Self-study: mutations in a minibinder against an SRPBCC family protein

The target is an SRPBCC family protein from Actinomycetota, and the binder is a 91-residue minibinder.

Target sequence: MKSQRPDKAPVSVTQEIAAAPERIWALVTDLPRMNEWSPENNGGEWSEGATGPALGARFKGKNSNKNRNWSTTVEVIAFDAPTKFAFALRVGKAHWCDWVYEIEPTATGSRVTHSWIDRRGKFTDWLGGIISKVDNRAEHNGKNMAITLAALATTAVSEAH

Starting binder sequence: MENPIDIMAKIIQYLVEIELDVAKGKNKKNEEKSDKVIALMKKVADEDEDDLFEISKIAIEILAKEYKDDPEIQKALKKIKKLLEKYKEAN

Structure prediction before any mutation:
């Protein structure tokens, strides 16, 4: 019944990056490289028959925070090159969250918005908080997402030349 | 095992083990246990959230009786229960 909370506001971070949208797209969709810019991710692999980014592809990531380690399997739910890439974390029928990248061209590169959409209820919050040692997931994610975009920007600019 | 209370007791037992592993500095072991928790959660994902809170309280009581002579497990169960009540009452 309560698998989703549509009234929760997403957590979003926006950053201008001096690289073409196609460059940003190639980086964010290459999920095995996610550990290069996402502080919580420690690597991963495409899984369950997937070999690369595509709509419906599944990716198993390894994660850590403080003294906690856990795995997640996400599914690509939006793959609109080069403007929108999103993946969902589901546990059984429970839809925990979505991660979204939106890439808009600008005169000097791209404007990248990274969003986290929280769909969890109170019980799932309790369970997830114990697994990950995070008391305020929205605040924690906002900080990590800002770090993610800053690191992504550095990589995107470095590799563009 | 189809009984939601038994499934939740297994989940909470893994959560206790994760807390004990962390306290002992055995952090790399908790990924496997966390993955087992997630797999078990798939089996009770259809339950109403209020029922999951009640089932969890019952499972904690079962484990507290089973491990009545283990003070480290008792301490971990009290911590987990306190957090469960906090999250249930959050607005």
């Amino acid at each position: 019944m309560k698998s989703q909370r549509p009234d929760k506001a997403p957590v979003s971070v926006t950053q201008e990056i001096a690289a073409a949208p196609e460059r940003i797209w190639a980086l964010v969709t290459d999920l095995p490289r996610m550990n290069e810019w996402s502080p919580e991710n420690n690597g991963g692999e495409w899984s369950e028959g997937a070999t690369g980014p595509a709509l419906g592809a599944r990716f198993k990531g390894k994660n850590s925070n403080k003294n906690r380690n856990w795995s997640t399997t996400v599914e690509v739910i939006a793959f609109d090159a080069p403007t929108k890439f999103a993946f969902a974390l589901r546990v059984g029928k429970a839809h925990w969250c979505d991660w979204v990248y939106e890439i808009e061209p600008t005169a000097t590169g791209s404007r990248v918005t990274h969003s986290w959409i929280d769909r969890r209820g109170k019980f799932t919050d309790w369970l997830g908080g114990i697994i990950s040692k995070v008391d305020n997931r929205a605040e924690h994610n906002g900080k990590n997402m800002a770090i993610t975009l800053a690191a992504l920007a550095t990589t995107a600019v470095s590799e563009a030349h | 095992m189809e009984n939601p209370i038994d499934i939740m007791a297994k989940i909470i037992q893994y959560l206790v083990e994760i807390e004990l592993d962390v306290a002992k500095g055995k952090n790399k072991k908790n990924e496997e246990k966390s993955d087992k928790v997630i797999a078990l959660m798939k089996k009770v994902a259809d339950e109403d959230e209020d029922d999951l809170f009640e089932i969890s309280k019952i499972a904690i009581e079962i484990l507290a009786k089973e491990y009545k002579d283990d003070p480290e497990i008792q301490k971990a169960l009290k911590k987990i229960k306190k957090l469960l009540e906090k999250y249930k009452e959050a607005n």

The structures here are computed models, and every statement about binding rests on computed interface scores, not on laboratory measurements.

1. Round 1 starts from the binder above. In the computational model, does K42D + A45Y + L84H tighten or loosen the complex with the target?
Result: It is predicted to tighten the complex, and this design becomes the incumbent. K42, on helix 2, rests against the target's V91 and G92. D42 sits by target G92 and K93, and its side chain hydrogen-bonds to the backbone of K93. In the loop after helix 2, A45 has no steady contact, while Y45 reaches target M1, K93 and A94. On helix 4, H84 stays against target W126, as L84 did. A negative charge probably suits the neighbourhood of positively charged K93 better than a lysine does, though the three mutations are not separated.

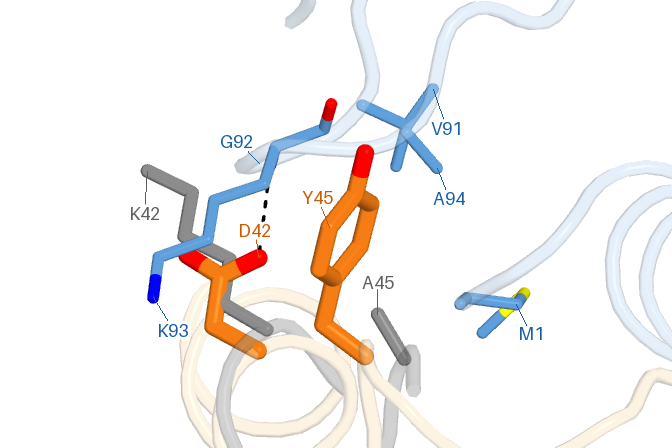
Close-up of K42D and A45Y with target residues M1, V91, G92, K93 and A94; the old side chains are gray, the new ones orange and the target blue. Only one of the repeated predictions is pictured each time, with dashes for its possible hydrogen bonds; the description keeps to bonds found in a majority of the models.

2. If L15R + Y45F were made in the incumbent, would you call the result a stronger or weaker binder?
Result: Much weaker, by prediction; the incumbent stays. L15, on helix 1, packs against the target's L127 and I130. R15 lies against target I130 and I131 and hydrogen-bonds to the backbone of I130. F45 keeps only A94 of the three target residues Y45 touched. A likely reason is that a charged side chain is costly in such a greasy patch, but the loop mutation came along too.

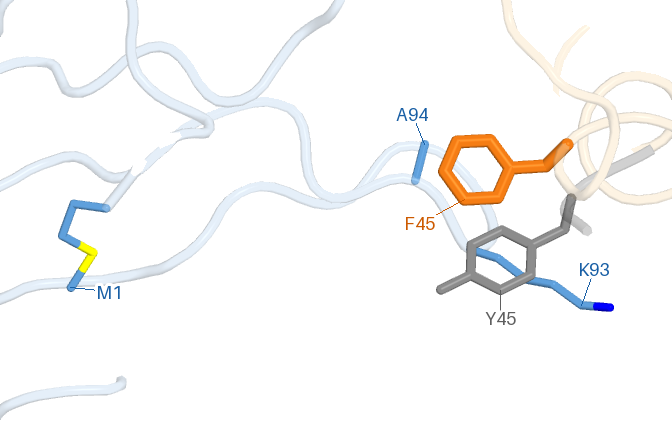
Close-up of Y45F with target residues M1, K93 and A94.

3. Classify the effect of V22A + A90K on predicted binding to the target as increased, decreased or unchanged.
Result: Increased, and the incumbent now carries both mutations. The local contacts do not explain it. V22, on helix 1, packs on the target's R68, whereas the smaller A22 only grazes N67 and R68. Near the binder's end, neither A90 nor K90 has a steady contact. Elsewhere, L15 gains contact with target W126 and E31 gains a backbone-to-backbone hydrogen bond with target N69, while N30 and S34 lose some of theirs.

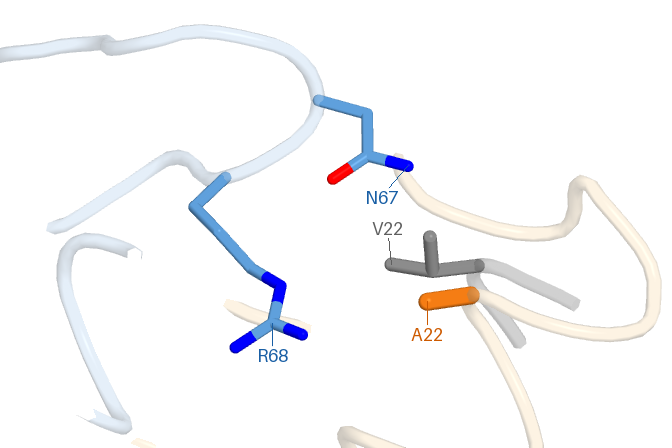
Close-up of V22A with target residues N67 and R68.

4. Would the N30Y + M41Q + D48E variant bind the target better or worse than the incumbent?
Result: Worse, according to the model, so the incumbent is kept. On helix 2, N30 hydrogen-bonds to the backbone of target N67 and N69; Y30 instead packs on R68 and N69 and bonds to the backbone of I131. M41, also on helix 2, lies against target M1, W96 and L127. Q41 loses W96 but gains a hydrogen bond to the backbone of V91. In the loop, E48 settles on target K2. Polar glutamine may fit this mostly greasy pocket less well than methionine, but the round cannot single it out.

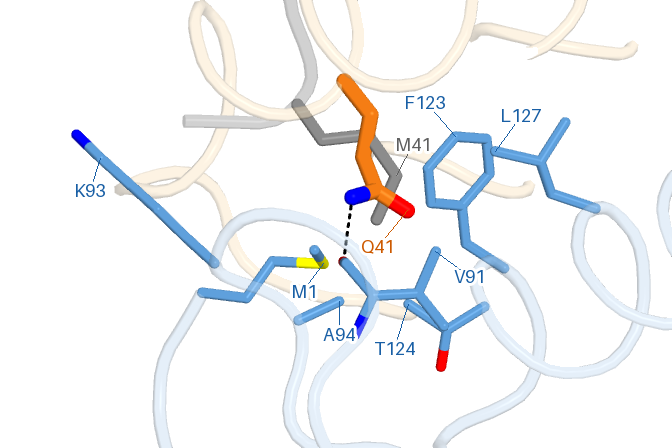
Close-up of M41Q with target residues M1, V91, K93, A94, F123, T124 and L127.

5. In the computational model, does N30T + I38F + I80V tighten or loosen the complex?
Result: It tightens the predicted complex, and the three mutations join the incumbent. On helix 2, I38 packs only on the target's V91, whereas F38 touches V91, W96 and I131. T30 keeps the hydrogen bond to the backbone of target N69 but gives up the one to N67. On helix 4, V80 holds the same contacts with target W126 and I130 as I80. The larger aromatic ring at 38 plausibly helps by covering more greasy surface, although it was not tested alone.

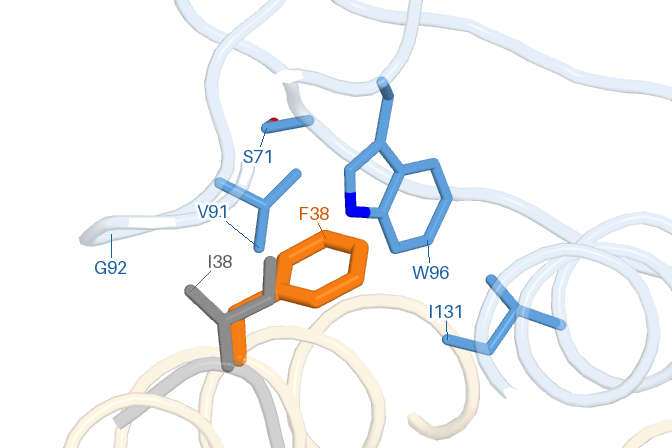
Close-up of I38F with target residues S71, V91, G92, W96 and I131.

6. If N27P + F53M were made, would you call the result a stronger or weaker binder?
Result: Neither; the prediction is comparable to before, and the incumbent stays. N27, on helix 2, touches the target's N67, while P27 also touches R68 and N69. On helix 3, M53 keeps the contacts of F53 with target K122 and F123. Two greasy side chains thus seem able to serve at 53. Small losses elsewhere, including F38's contact with target W96, may offset the gains.

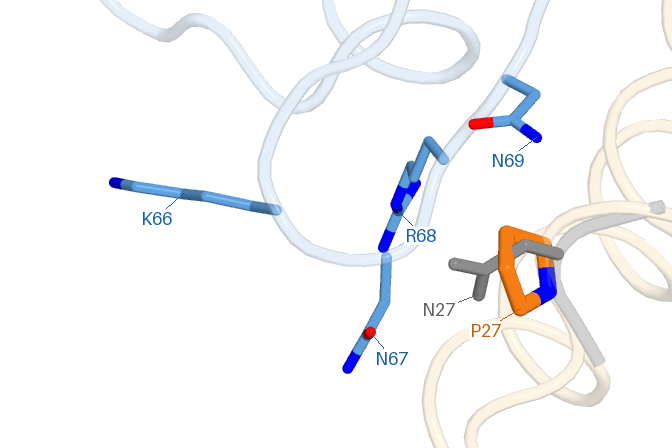
Close-up of N27P with target residues K66, N67, R68 and N69.

7. Classify the effect of L15R + Y45D on predicted binding as increased, decreased or unchanged.
Result: Decreased, by a large margin; the incumbent stays. R15 still lies against the target's W126, L127 and I130, just as L15 does, so the contact list alone does not show the problem. D45 loses A94 but gains M1 and a hydrogen bond to the backbone of target K93. The likelier burden is again arginine's charge among greasy residues, though position 45 changed as well.

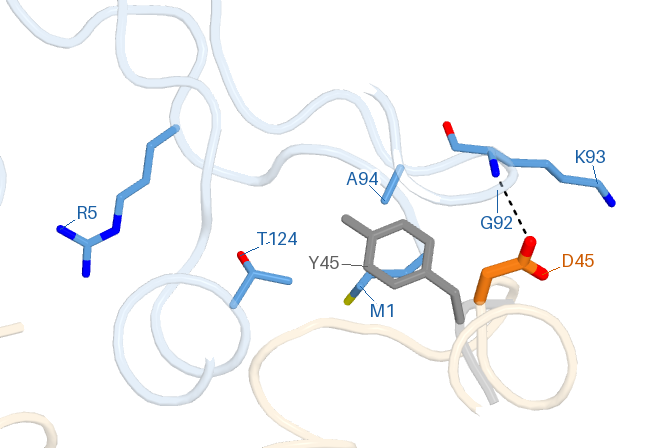
Close-up of Y45D with target residues M1, R5, G92, K93, A94 and T124.

8. Would the L15M + T30S + H84M variant bind the target better or worse than the incumbent?
Result: Worse, the model predicts, and the incumbent is retained. M15 keeps L15's contacts with target W126, L127 and I130, and M84 still packs on target W126. The visible loss is on helix 2, where S30 only brushes target N67, R68 and N69 and no longer hydrogen-bonds to the backbone of N69. That lost bond may contribute, but the three mutations cannot be told apart.

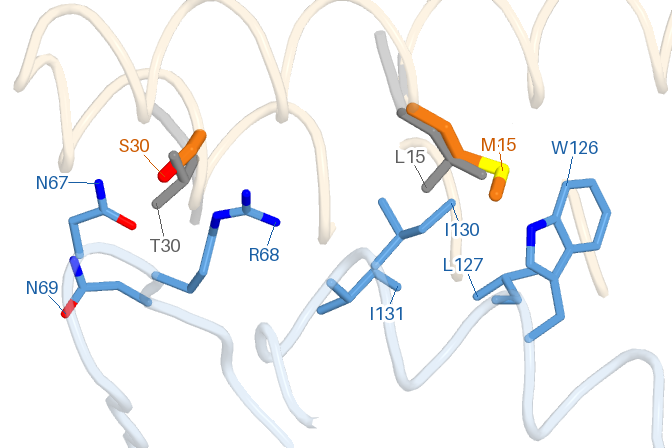
Close-up of L15M and T30S with target residues N67, R68, N69, W126, L127, I130 and I131.

9. In the computational model, does Y45N + L83K + Y87T tighten or loosen the complex?
Result: Neither; the predicted strength is about unchanged, and the incumbent stays. N45 barely meets target K93. On helix 4, K83 keeps most of L83's packing and adds a salt bridge with target D135. T87 loses Y87's hydrogen bonds to D125 and to the backbone of D135, though it still packs on target W126. The new charge pairing may balance what is lost at 45 and 87.

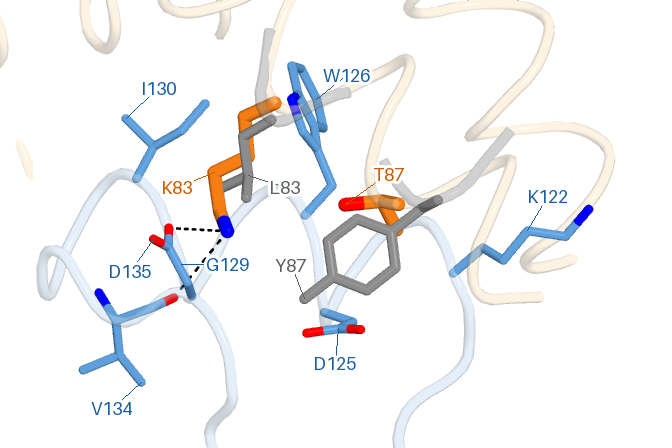
Close-up of L83K and Y87T with target residues K122, D125, W126, G129, I130, V134 and D135.

10. If L15V + Y87K were made, would you call the result a stronger or weaker binder?
Result: Neither; it is predicted to be comparable, and the incumbent stays. The shorter V15 keeps target I130 but loses W126 and L127. K87 still packs on target D125 and W126 and forms a salt bridge with D125. That attraction between opposite charges may make up for the thinner packing at 15.

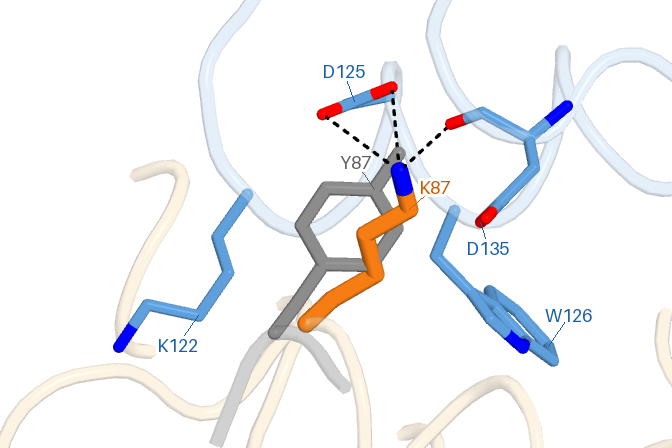
Close-up of Y87K with target residues K122, D125, W126 and D135.

11. Classify the effect of N27S + S34T + M41I on predicted binding as increased, decreased or unchanged.
Result: Unchanged, or nearly so; the incumbent stays. All three sit on helix 2. S27 adds a hydrogen bond to the backbone of target N67, and T34 touches W70 as well as I131. I41 keeps target L127 but loses V91 and F123. Modest gains and losses may cancel.

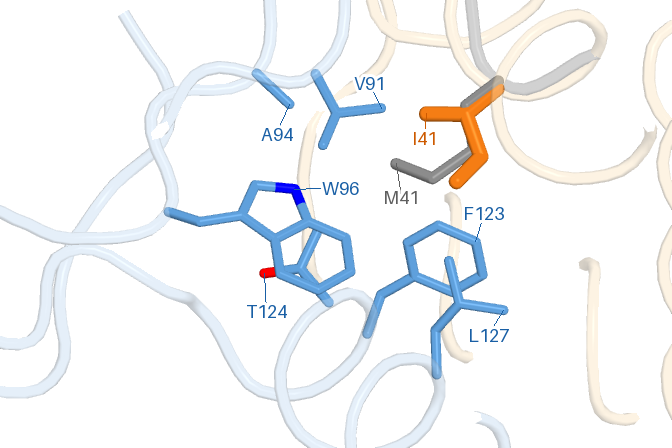
Close-up of M41I with target residues V91, A94, W96, F123, T124 and L127.

12. Would the N27P + F53M + Y87Q variant bind the target better or worse than the incumbent?
Result: Neither; the model puts it about level, and the incumbent stays. P27 packs on target N67 and N69, and M53 again matches F53. Q87 stays on target D125 and W126, adds K122 and keeps a hydrogen bond to D125. The first two mutations were also level without Y87Q, so glutamine at 87 appears tolerated, probably because it too is polar enough to bond with D125.

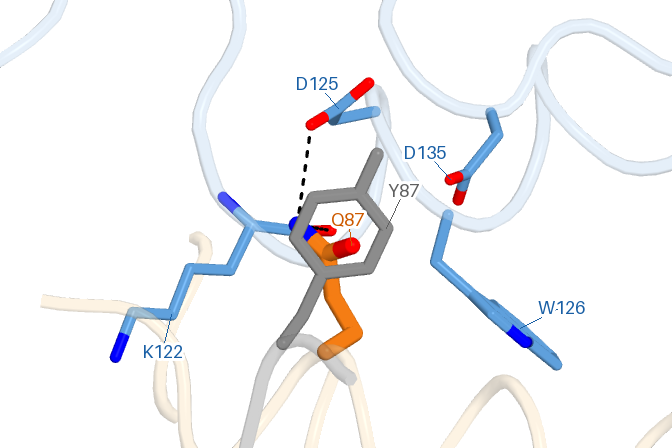
Close-up of Y87Q with target residues K122, D125, W126 and D135.

13. In the computational model, does L15W + E19W + A22N tighten or loosen the complex?
Result: It loosens the predicted complex greatly, so the incumbent stays. All three lie on helix 1. W15 leaves target W126 but packs on L127, I130 and I131. E19 forms a salt bridge with target R68; W19 can only pack on it. N22 hardly touches the target. Losing the charge pairing with R68 is a plausible cost, though the bundle hides each share.

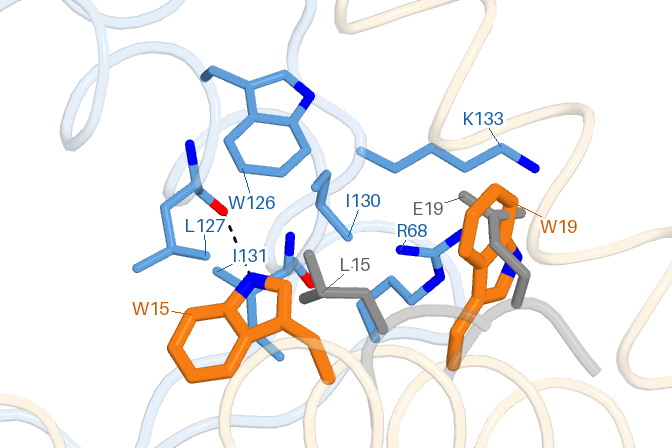
Close-up of L15W and E19W with target residues R68, W126, L127, I130, I131 and K133.

14. If L15D + D42S were made, would you call the result a stronger or weaker binder?
Result: Much weaker, by prediction; the incumbent stays. The binder shifts on the target. D15 gives up the greasy contacts with W126, L127 and I130 for a salt bridge with target R68. S42 loses the hydrogen bond to the backbone of target K93. A charged residue replacing greasy L15 is the likelier main cost, but both changed.

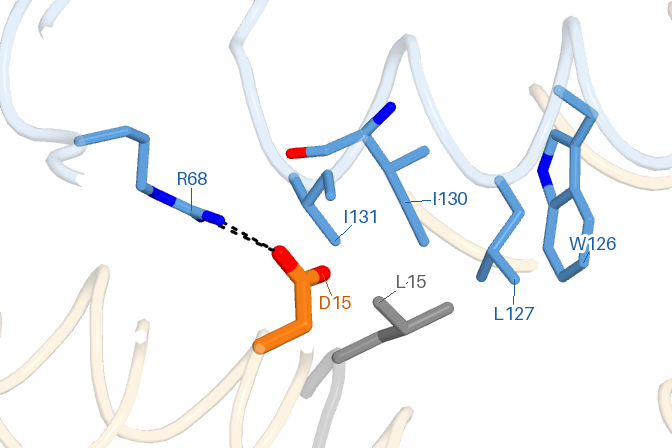
Close-up of L15D with target residues R68, W126, L127, I130 and I131.

15. Classify the effect of I12N + E31W + D46Y on predicted binding as increased, decreased or unchanged.
Result: Decreased, and by a lot; the incumbent stays. On helix 1, I12 packs on target W126, which N12 scarcely meets. On helix 2, W31 still packs on target K62, N69 and W70 but cannot form E31's salt bridge with K62. In the loop, Y46 gains target A94. The lost charge pairing may weigh heavily, yet I12N could matter as much.

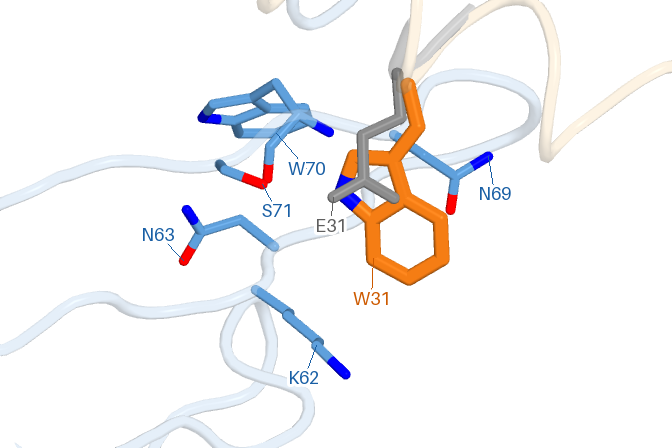
Close-up of E31W with target residues K62, N63, N69, W70 and S71.

16. Would the D42E + F53M + H84K variant bind the target better or worse than the incumbent?
Result: Worse, in the model's estimate; the incumbent stays. E42 keeps target G92 but loses D42's hydrogen bond to the backbone of K93. M53 and K84 hold the contacts of the residues they replace. The lost bond is a possible reason, with H84K not excluded.

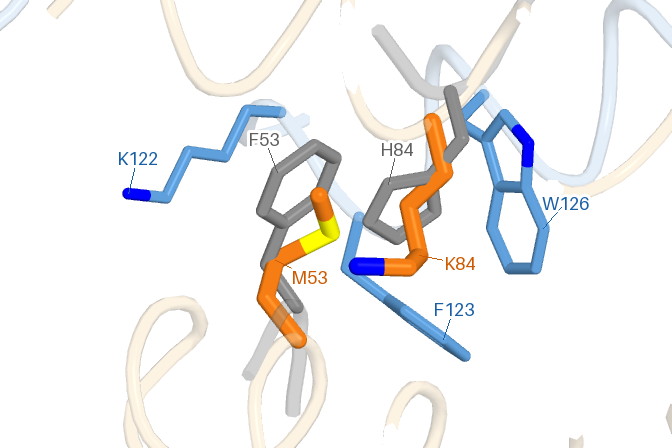
Close-up of F53M and H84K with target residues K122, F123 and W126.

The overall best is the design from round 5, predicted to be far better than the start. It carries K42D, A45Y, L84H, V22A, A90K, N30T, I38F and I80V.

Best binder sequence: MENPIDIMAKIIQYLVEIELDAAKGKNKKTEEKSDKVFALMDKVYDEDEDDLFEISKIAIEILAKEYKDDPEIQKALKKVKKLHEKYKEKN

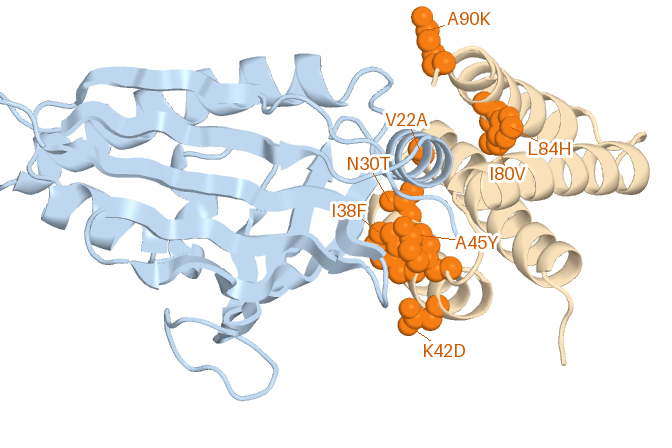
The whole final complex, with the target pale blue, the binder pale orange and the side chains that differ from the start shown as orange spheres.

What this target wants from a binder

The predictions favor a greasy core with charges placed around it. No round changed one residue alone, so these lessons are leanings. At 15, facing target W126, L127 and I130, keep an uncharged, greasy side chain: leucine is the safest choice, valine came out level in its bundle, and arginine and aspartate appear only in much weaker designs. Tryptophan and methionine there also came in weaker bundles. Phenylalanine at 38 and methionine at 41 suit the greasy surface around V91, L127 and I131; isoleucine at 41 seems tolerable, glutamine doubtful.

Negative charges look valuable at 19, opposite R68, and at 31, opposite K62. At 42, aspartate by K93 belongs to the best design, while serine and glutamate came in weaker ones. At 30, threonine's bond to the N69 backbone seems worth keeping. Position 53 accepts phenylalanine or methionine, and 87 is forgiving, especially of side chains that can pair with D125. Above all, avoid putting charge into the patch around L127 and I130, or giving up the acidic partners of R68 and K62.